# A nanobody against a Flavobacteriaceae lipocalin-like protein

Our target is a lipocalin-like domain-containing protein from Flavobacteriaceae, possibly just one domain of it, and our binder is a nanobody.

Here is the target: MNKKILFFLFGIVLLGCAKNNPEEQLEHLTGYWEIDRVEITEDSVINYKVNATVDYIEFDGEEGFRKKVKPQFDGSYKTSEDIEEISAQIENDSLRLHYKTPFDEWTETVISAEEDKFSVLNRDGKIYHYTKFTSLLDENEEEK

And here is the starting nanobody: EVQLVESGGGLVQAGGSLRLSCVASGITISRNIMAWYRQPPGNERDWVATILGGTKVYADSVKGRFTVSRDNAKNTLYLQMNSLEPEDTATYYCWDHDNKIWGQGTLVTVSS

This is the structural model for those sequences.
């Protein structure tokens, strides 16, 4: 069947590229994230293994926020009052995250975003890599 | 075989302008994260600017004065430096983040 072969080839083409489009990237950003590593300069990488806090990111359309949370044993999270408002915009074929607090504004550029990881180019020229944080209770609920 | 070659450095008076070029060979840089770094005499290498697709990010010390750009047809990265100050004196390096390759550097000296 020519349509089945054509559909298969179309799927292969999509899998041949590690990057995804900005709209697709935005769909992956809501969730609980922990820092995995930071690429500081050409040859310097800081790796993180255990984090006492994680970043919670939530988007409703193009508007969202980020805040630090502390996972608890009962599957809940303790939150802080420090909230960073985020506006997502697609600029020059890249997803840009515009952060705002009462004291500061900055922008990060999404390099990649998938279900279990994302990375951003920060305003300081460093690349921050995050992995999905999922507690055992949340993981079981989400899979259902 | 794979290399980045910077050019365009030299001596310039404060307030002047220079355009640096970084020509890539053996690789295609159009889809790579490319950056400029500089090393002032006797100091550590400092980040200057990064280009990712059409997105450009700058160190605070150069914002509004420097512009990074890329010509994909020439496989070349550029740094336009305007309103140069003596503090901009450094060896400037091109960096390909994806391939982890440095250029050899080009010296910029800004006199007062």
């Amino acid at each position: 069947m020519n349509k089945k072969i054509l559909f298969f080839l179309f799927g292969i083409v999509l899998l041949g590229c590690a990057k995804n489009n900005p709209e697709e990237q935005l769909e992956h950003l809501t969730g609980y994230w922990e820092i995995d590593r930071v690429e500081i300069t050409e040859d310097s990488v800081i790796n993180y293994k255990v984090n006492a806090t994680v970043d919670y990111i939530e988007f409703d359309g193009e508007e969202g926020f980020r805040k630090k949370v502390k996972p608890q044993f009962d599957g809940s999270y303790k939150t802080s009052e420090d909230i960073e408002e985020i506006s997502a915009q697609i600029e020059n074929d890249s997803l840009r995250l515009h952060y705002k607090t009462p004291f500061d504004e900055w922008t990060e550029t999404v390099i990649s975003a998938e279900e279990d990881k994302f990375s951003v180019l920060n305003r300081d020229g460093k690349i921050y890599h995050y992995t999905k944080f999922t507690s055992l209770l949340d993981e079981n609920e989400e899979e259902k | 075989e794979v290399q980045l070659v910077e050019s365009g450095g030299g001596l310039v008076q404060a307030g002047g302008s220079l355009r640096l070029s970084c020509v890539a060979s053996g690789i295609t840089i159009s889809r790579n994260i490319m950056a400029w770094y500089r090393q002032p005499p006797g100091n550590e290498r400092d980040w200057v600017a990064t280009i990712l697709g059409g997105t450009k990010v700058y160190a605070d010390s150069v914002k509004g004065r420097f512009t990074v750009s890329r010509d994909n047809a020439k496989n070349t990265l550029y740094l336009q430096m305007n309103s140069l100050e003596p503090e901009d004196t450094a060896t400037y390096y091109c960096w390909d983040h994806d391939n982890k390759i440095w250029g050899q550097g080009t010296l910029v000296t800004v006199s007062s």

The site is mostly strands. On the target, nonpolar Ile111, Leu121 and Ile127 are joined by polar and charged residues, including Glu39, Ser94, Arg96 and Thr109, with Asn92, Asp93 and Arg123 in loops. The nanobody meets it with all three CDRs and some framework. We number sequentially along each chain, without an antibody scheme.

The structures and changes in binding you will hear about are all computed, and none is measured. Each trial edits the best nanobody so far, which we call the parent.

## CDR2 and the target's strands

We begin with threonine 55 to glutamine, and the predicted verdict on binding is unfavorable. In CDR2, Thr55 hydrogen-bonds to the target's Ser94 and rests against its Arg96 and Thr109. With glutamine, no reliable binding pose emerges. Perhaps a long, flexible amide fits poorly where a compact side chain sat. We keep threonine.

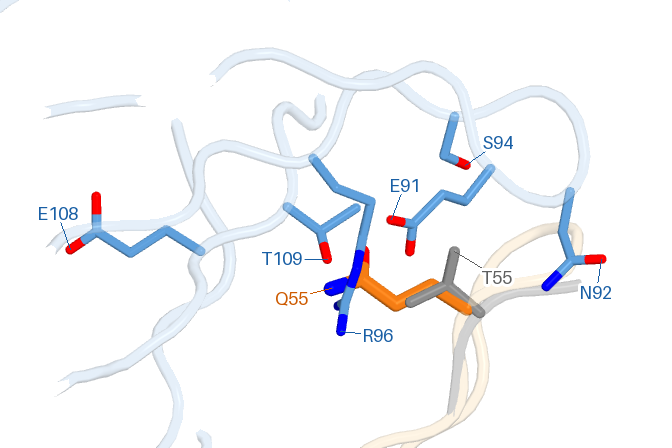
Threonine 55 (old, gray) to glutamine (new, orange), laid onto the parent's pose, with target residues in blue, including Ser94, Arg96 and Thr109. Each close-up shows one of several predicted models, with close polar atoms joined by dashes; only those that persist from model to model count as bonds in the text.

Compared with the parent, the binder carrying threonine 55 to valine shows a large gain in predicted affinity. Valine has nearly threonine's shape, with a methyl in place of the hydroxyl. It gives up the hydrogen bond to the target's Ser94 but keeps the packing against Arg96 and Thr109. The inference is that a snug nonpolar surface is worth more here than that bond. Val55 goes into the parent.

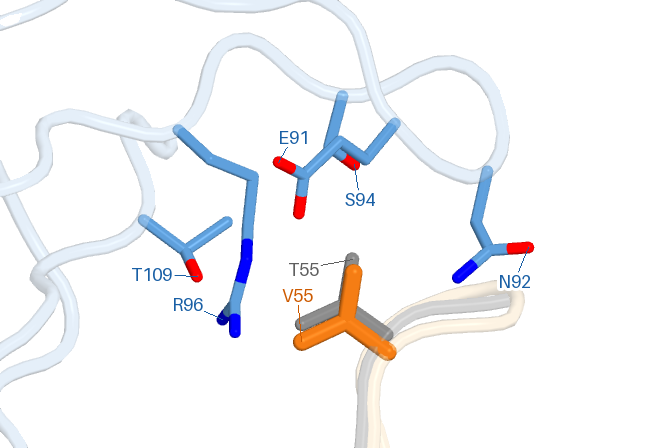
Threonine 55 to valine, with the target's Ser94, Arg96 and Thr109.

Swap in arginine 31 to lysine and threonine 50 to lysine, and we end up with a much weaker predicted binder. Arg31, in CDR1, has no lasting contact with the target, while Thr50, in CDR2, leans on the target's Leu121. The variant has no dependable pose. A long, charged side chain against leucine is the natural suspect, though this trial cannot separate the edits. We take neither.

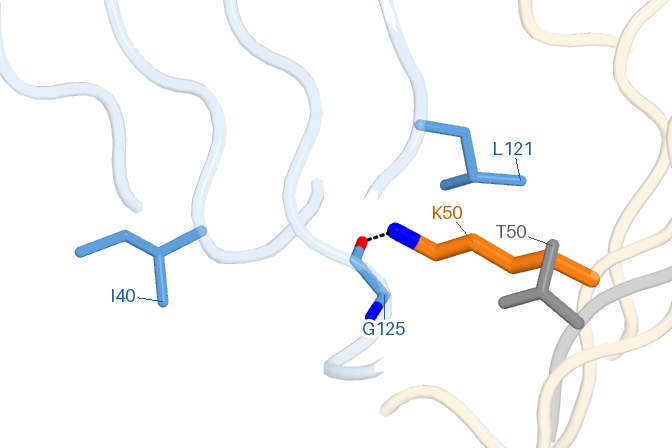
Threonine 50 to lysine, with the target's Ile40, Leu121 and Gly125.

## CDR3 and the acidic edge

The lysine 100 to isoleucine variant is predicted to perform on par with the parent. In CDR3, Lys100 forms a salt bridge with the target's Glu39, whereas isoleucine only grazes the target's Glu42. The framework's Trp47 also loses contact with target Arg123. So the bridge seems dispensable, perhaps because water competes well for both charges. With nothing gained, lysine stays.

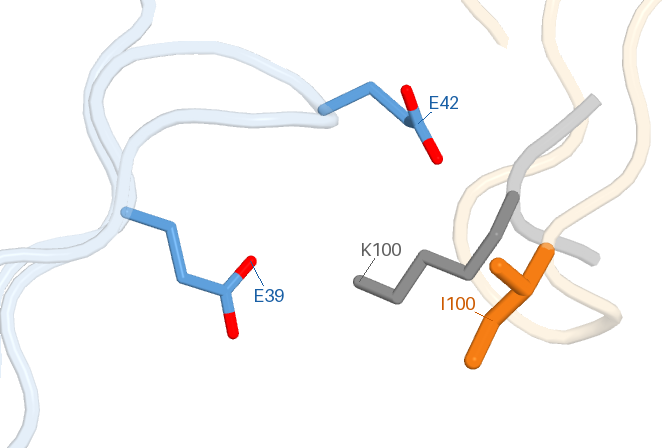
Lysine 100 to isoleucine, with the target's Glu39 and Glu42.

## The patch around the target's Ile111

For isoleucine 33 to valine together with leucine 52 to tryptophan, predicted affinity falls sharply. In the parent, CDR1's Ile33 sits against the target's Ile111, and CDR2's Leu52 against its Thr109 and Leu121. The variant cannot be placed with confidence. Trimming one side chain could leave a gap, and enlarging the other could cause crowding; we cannot say which matters. Both edits are dropped.

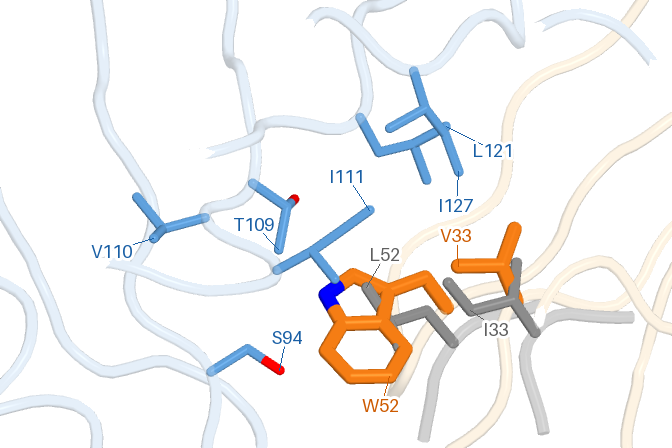
Leucine 52 to tryptophan and isoleucine 33 to valine, with target residues including Thr109, Ile111 and Leu121.

Looking at leucine 52 to glutamine on its own, the computed verdict is strongly unfavorable. Where leucine packs against the target's Thr109 and Leu121, glutamine merely brushes them, along with Ser94, Val110 and Ile111. An amide gives up water to enter a largely nonpolar patch, and this one apparently gets little in return. Leucine remains.

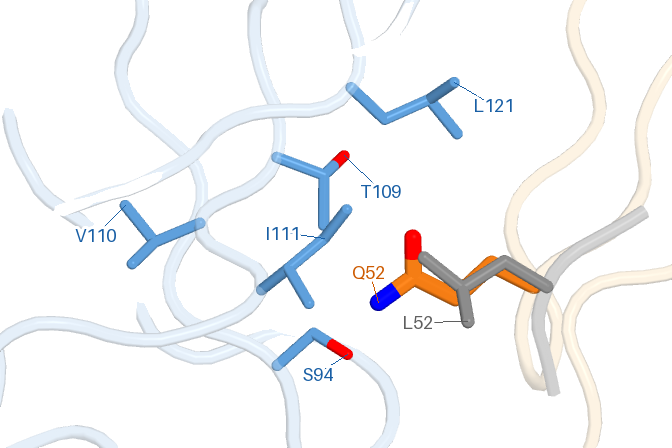
Leucine 52 to glutamine, with the target's Ser94, Thr109, Val110, Ile111 and Leu121.

With isoleucine 33 to serine, the binder shows a large loss of predicted affinity relative to the parent. Isoleucine offers the target's Ile111 a hydrocarbon partner; with small, polar serine, the pose becomes uncertain. Both replacements at position 33 remove nonpolar bulk, which suggests that it matters, although only serine is tested alone. We keep Ile33.

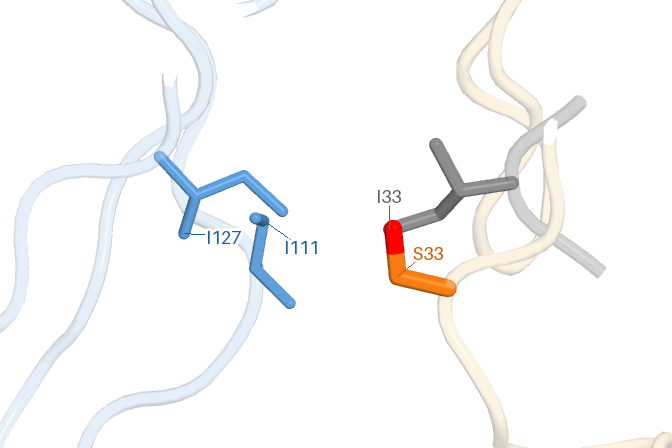
Isoleucine 33 to serine, with the target's Ile111 and Ile127.

## Along CDR2, from the target's Asn92 to Arg123

Put in glycine 54 to isoleucine and valine 57 to proline, and the nanobody comes out as a far weaker predicted binder. Gly54 lightly touches the target's Asn92, and Val57 lies against its Arg123. No trustworthy pose is found for the variant. Losing glycine's flexibility or imposing proline's ring could each distort CDR2, so the blame stays unassigned and the parent stands.

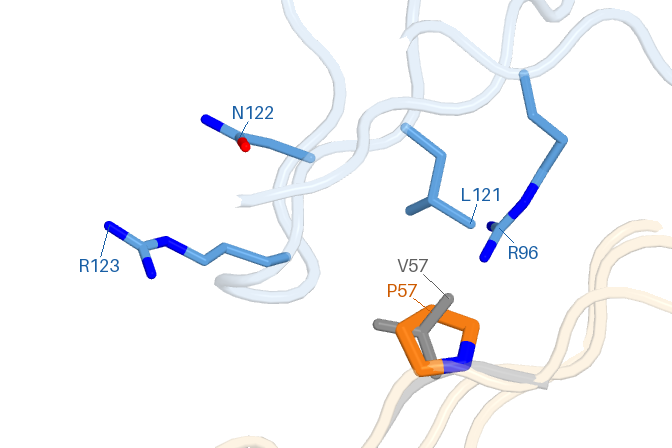
Valine 57 to proline, laid onto the parent's pose, with the target's Arg96, Leu121, Asn122 and Arg123.

Against the target, the valine 55 to glutamate variant is predicted to do far worse than the parent. You might expect a salt bridge with the target's Arg96, but valine's packing on Arg96 and Thr109 gives way to an unresolved pose. The target's nearby Glu91 may repel the new charge. Taken with glutamine and threonine, this suggests that position 55 prefers something compact and nonpolar, and valine stays.

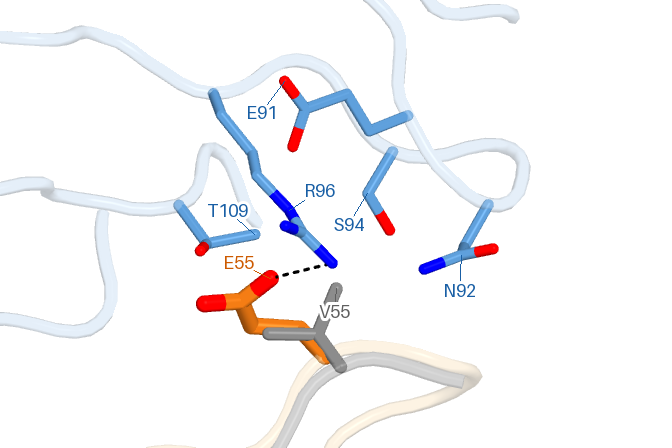
Valine 55 to glutamate, with target residues including Glu91, Arg96 and Thr109.

For valine 57 to threonine, computed affinity drops steeply. Valine packs against the target's Arg123, while the threonine variant has no convincing pose. This is the reverse of our successful exchange at position 55, and it points the same way: at equal size, methyl seems preferable to hydroxyl, perhaps because it suits the hydrocarbon stem of arginine. Val57 is retained.

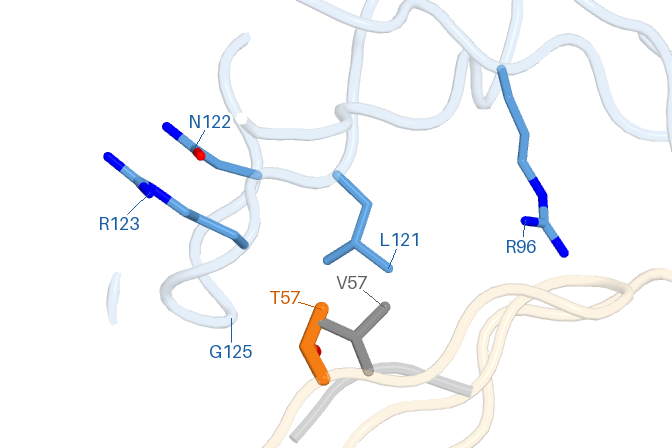
Valine 57 to threonine, with target residues including Leu121, Asn122 and Arg123.

For arginine 31 to glycine with tyrosine 58 to valine, the predicted verdict is neutral. Position 31 has no steady partner before or after, and CDR2's Tyr58 loses only a glancing touch on the target's Arg123. Both side chains appear peripheral. We leave the parent as it is.

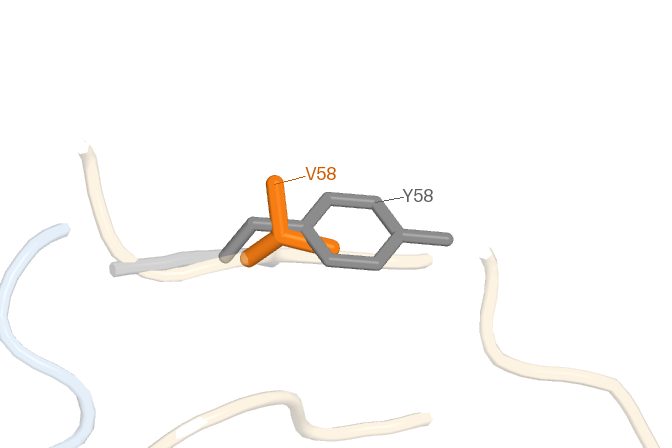
Tyrosine 58 to valine, with no target residue near enough to draw.

## Near the target's Ile127 and Leu121

Next to the parent, the binder carrying arginine 31 to lysine and histidine 97 to tryptophan shows a gain in predicted affinity. In CDR3, His97 hydrogen-bonds to the target's Glu39 and packs against Glu39 and Ile127. Tryptophan loses the bond, keeps that packing, and extends it to the target's Ile40 and Thr41. The binder's Leu52 also picks up target Ile111. Since Lys31 makes no steady contact, the broader ring is the likelier cause, but it is not tested alone. Both edits go forward.

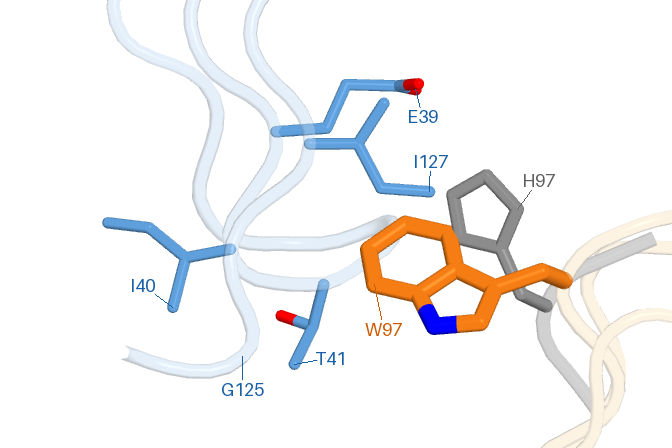
Histidine 97 to tryptophan, with target residues including Glu39, Ile40, Thr41 and Ile127.

Swap threonine 50 to isoleucine, and we get a weaker predicted binder. Isoleucine keeps the contact with the target's Leu121 and adds Gly125, while the binder's Trp47 gains a hydrogen bond to the backbone of target Asp124. Against that, the binder's Leu52 loses target Ile111. These contacts do not clearly explain the decline. Lysine was also larger than threonine, so room may be limited here. Thr50 stays.

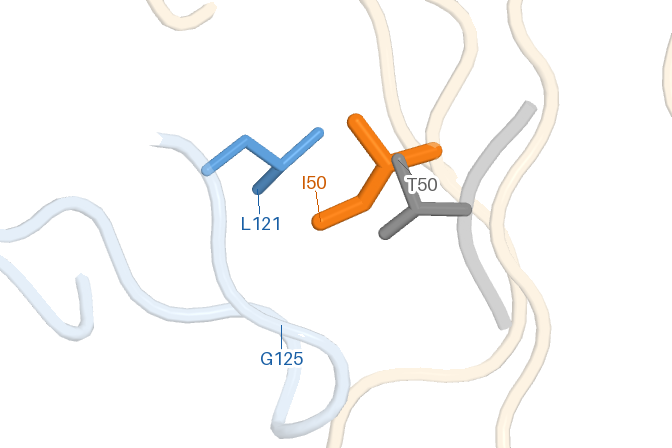
Threonine 50 to isoleucine, with the target's Leu121 and Gly125.

## The target's Asp93 loop and the binder's periphery

The glycine 53 to asparagine variant performs better than the parent in the prediction. Glycine, in CDR2, has no regular partner. Asparagine settles against the target's Asp93 and hydrogen-bonds to its backbone and to Ser94. A short amide seems well matched to this polar edge, even though the binder's Leu52 loses contact with target Ile111. Asn53 joins the parent.

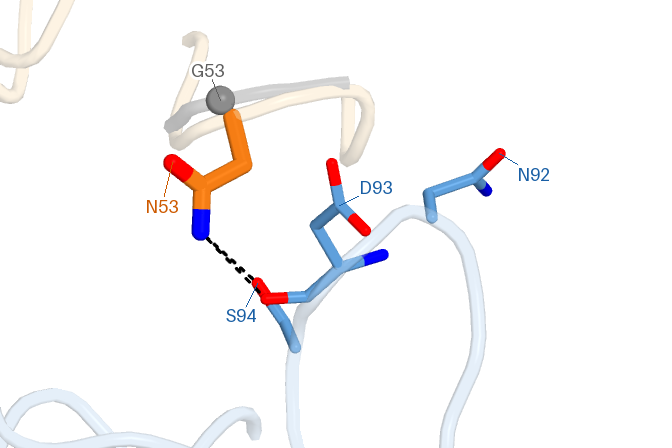
Glycine 53 to asparagine, with the target's Asn92, Asp93 and Ser94.

For threonine 28 to aspartate, predicted affinity stays level. Neither side chain at this CDR1 position engages the target steadily, so the added charge presumably just faces water. We keep threonine.

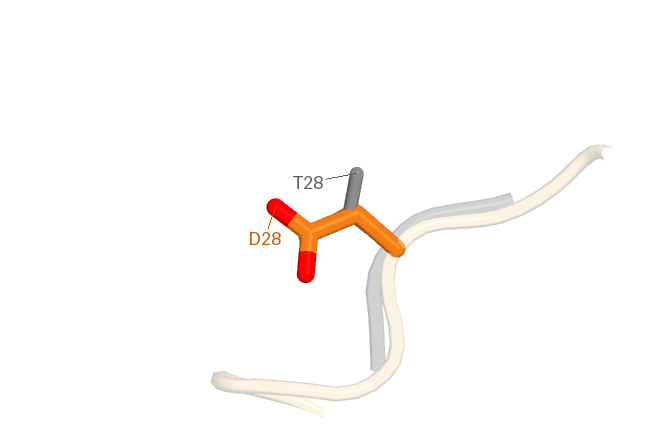
Threonine 28 to aspartate, with no target residue within drawing distance.

Looking at tyrosine 58 to phenylalanine, the computed verdict is neutral. Both rings only skim the target's Arg123. The hydroxyl seems to contribute little, which agrees with the earlier tolerance of valine here. Tyrosine remains.

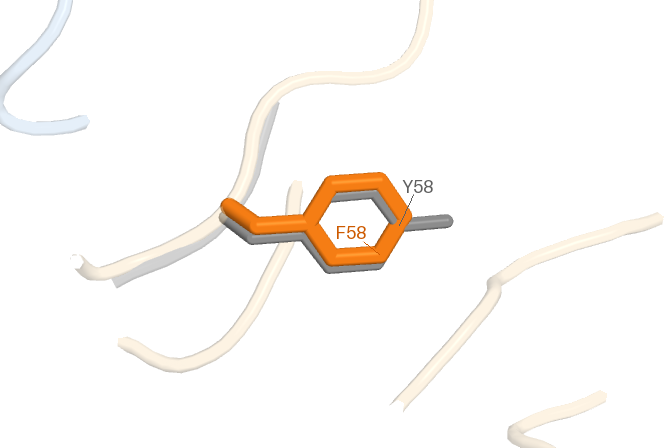
Tyrosine 58 to phenylalanine, with no target residue close enough to show.

Compared with the parent, the binder carrying asparagine 53 to proline shows a large loss of predicted affinity. Proline makes a backbone hydrogen bond to the target's Ser94 but loses asparagine's packing and bond at Asp93. The binder's Leu52 also comes off target Thr109. Removing the amide and stiffening the loop probably both contribute, and we keep Asn53.

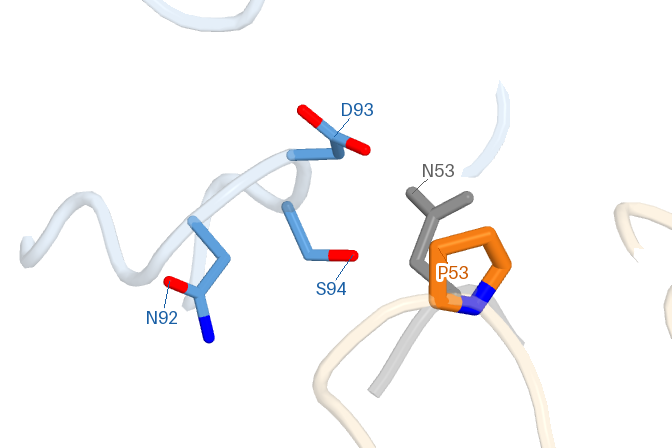
Asparagine 53 to proline, with the target's Asn92, Asp93 and Ser94.

## The whole interface

The best design overall carries arginine 31 to lysine, glycine 53 to asparagine, threonine 55 to valine and histidine 97 to tryptophan. It is predicted to bind far better than the starting nanobody, and its interface is modelled with confidence.

Here is its sequence: EVQLVESGGGLVQAGGSLRLSCVASGITISKNIMAWYRQPPGNERDWVATILNGVKVYADSVKGRFTVSRDNAKNTLYLQMNSLEPEDTATYYCWDWDNKIWGQGTLVTVSS

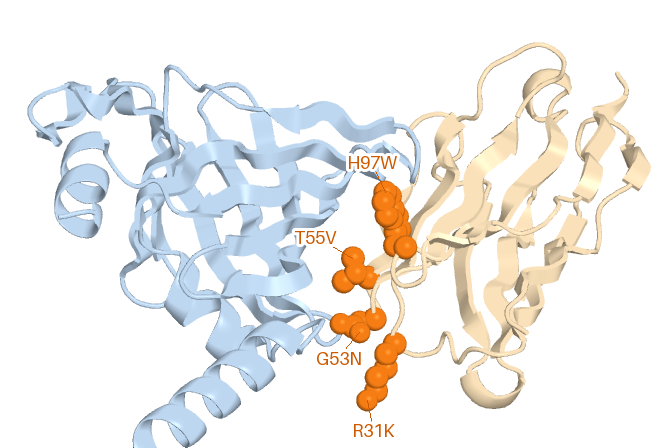
The final complex, with the target in pale blue, the binder in pale orange and side chains that differ from the start as orange spheres.

So what does this target want? The predictions favor closely fitted, mostly nonpolar side chains from CDR1 and CDR2: Ile33 on the target's Ile111, Leu52 on its Thr109, Val55 on its Arg96 and Thr109, and Val57 on its Arg123. Against the target's Leu121, they favor small Thr50. At the polar edge they favor the amide of Asn53, bonding to the target's Asp93 backbone and Ser94, with neighboring Gly54 making a backbone bond to the target's Asn92.

In CDR3, they probably favor a broad aromatic at position 97, spanning the target's Glu39 to Thr41 and Ile127. The binder's Tyr37, Trp95 and Trp102 also meet target Thr41, and its Trp47 meets target Asp124 and Gly125, though none of these is tested. Binder positions 28, 31 and 58 look tolerant, and the Lys100 salt bridge looks optional.

What the predictions argue against is a polar side chain at 33, 52, 55 or 57, extra bulk at 50, and proline at 53. Put hydrogen-bonding groups at the target's Asp93 loop, and keep the packing beside it snug and nonpolar.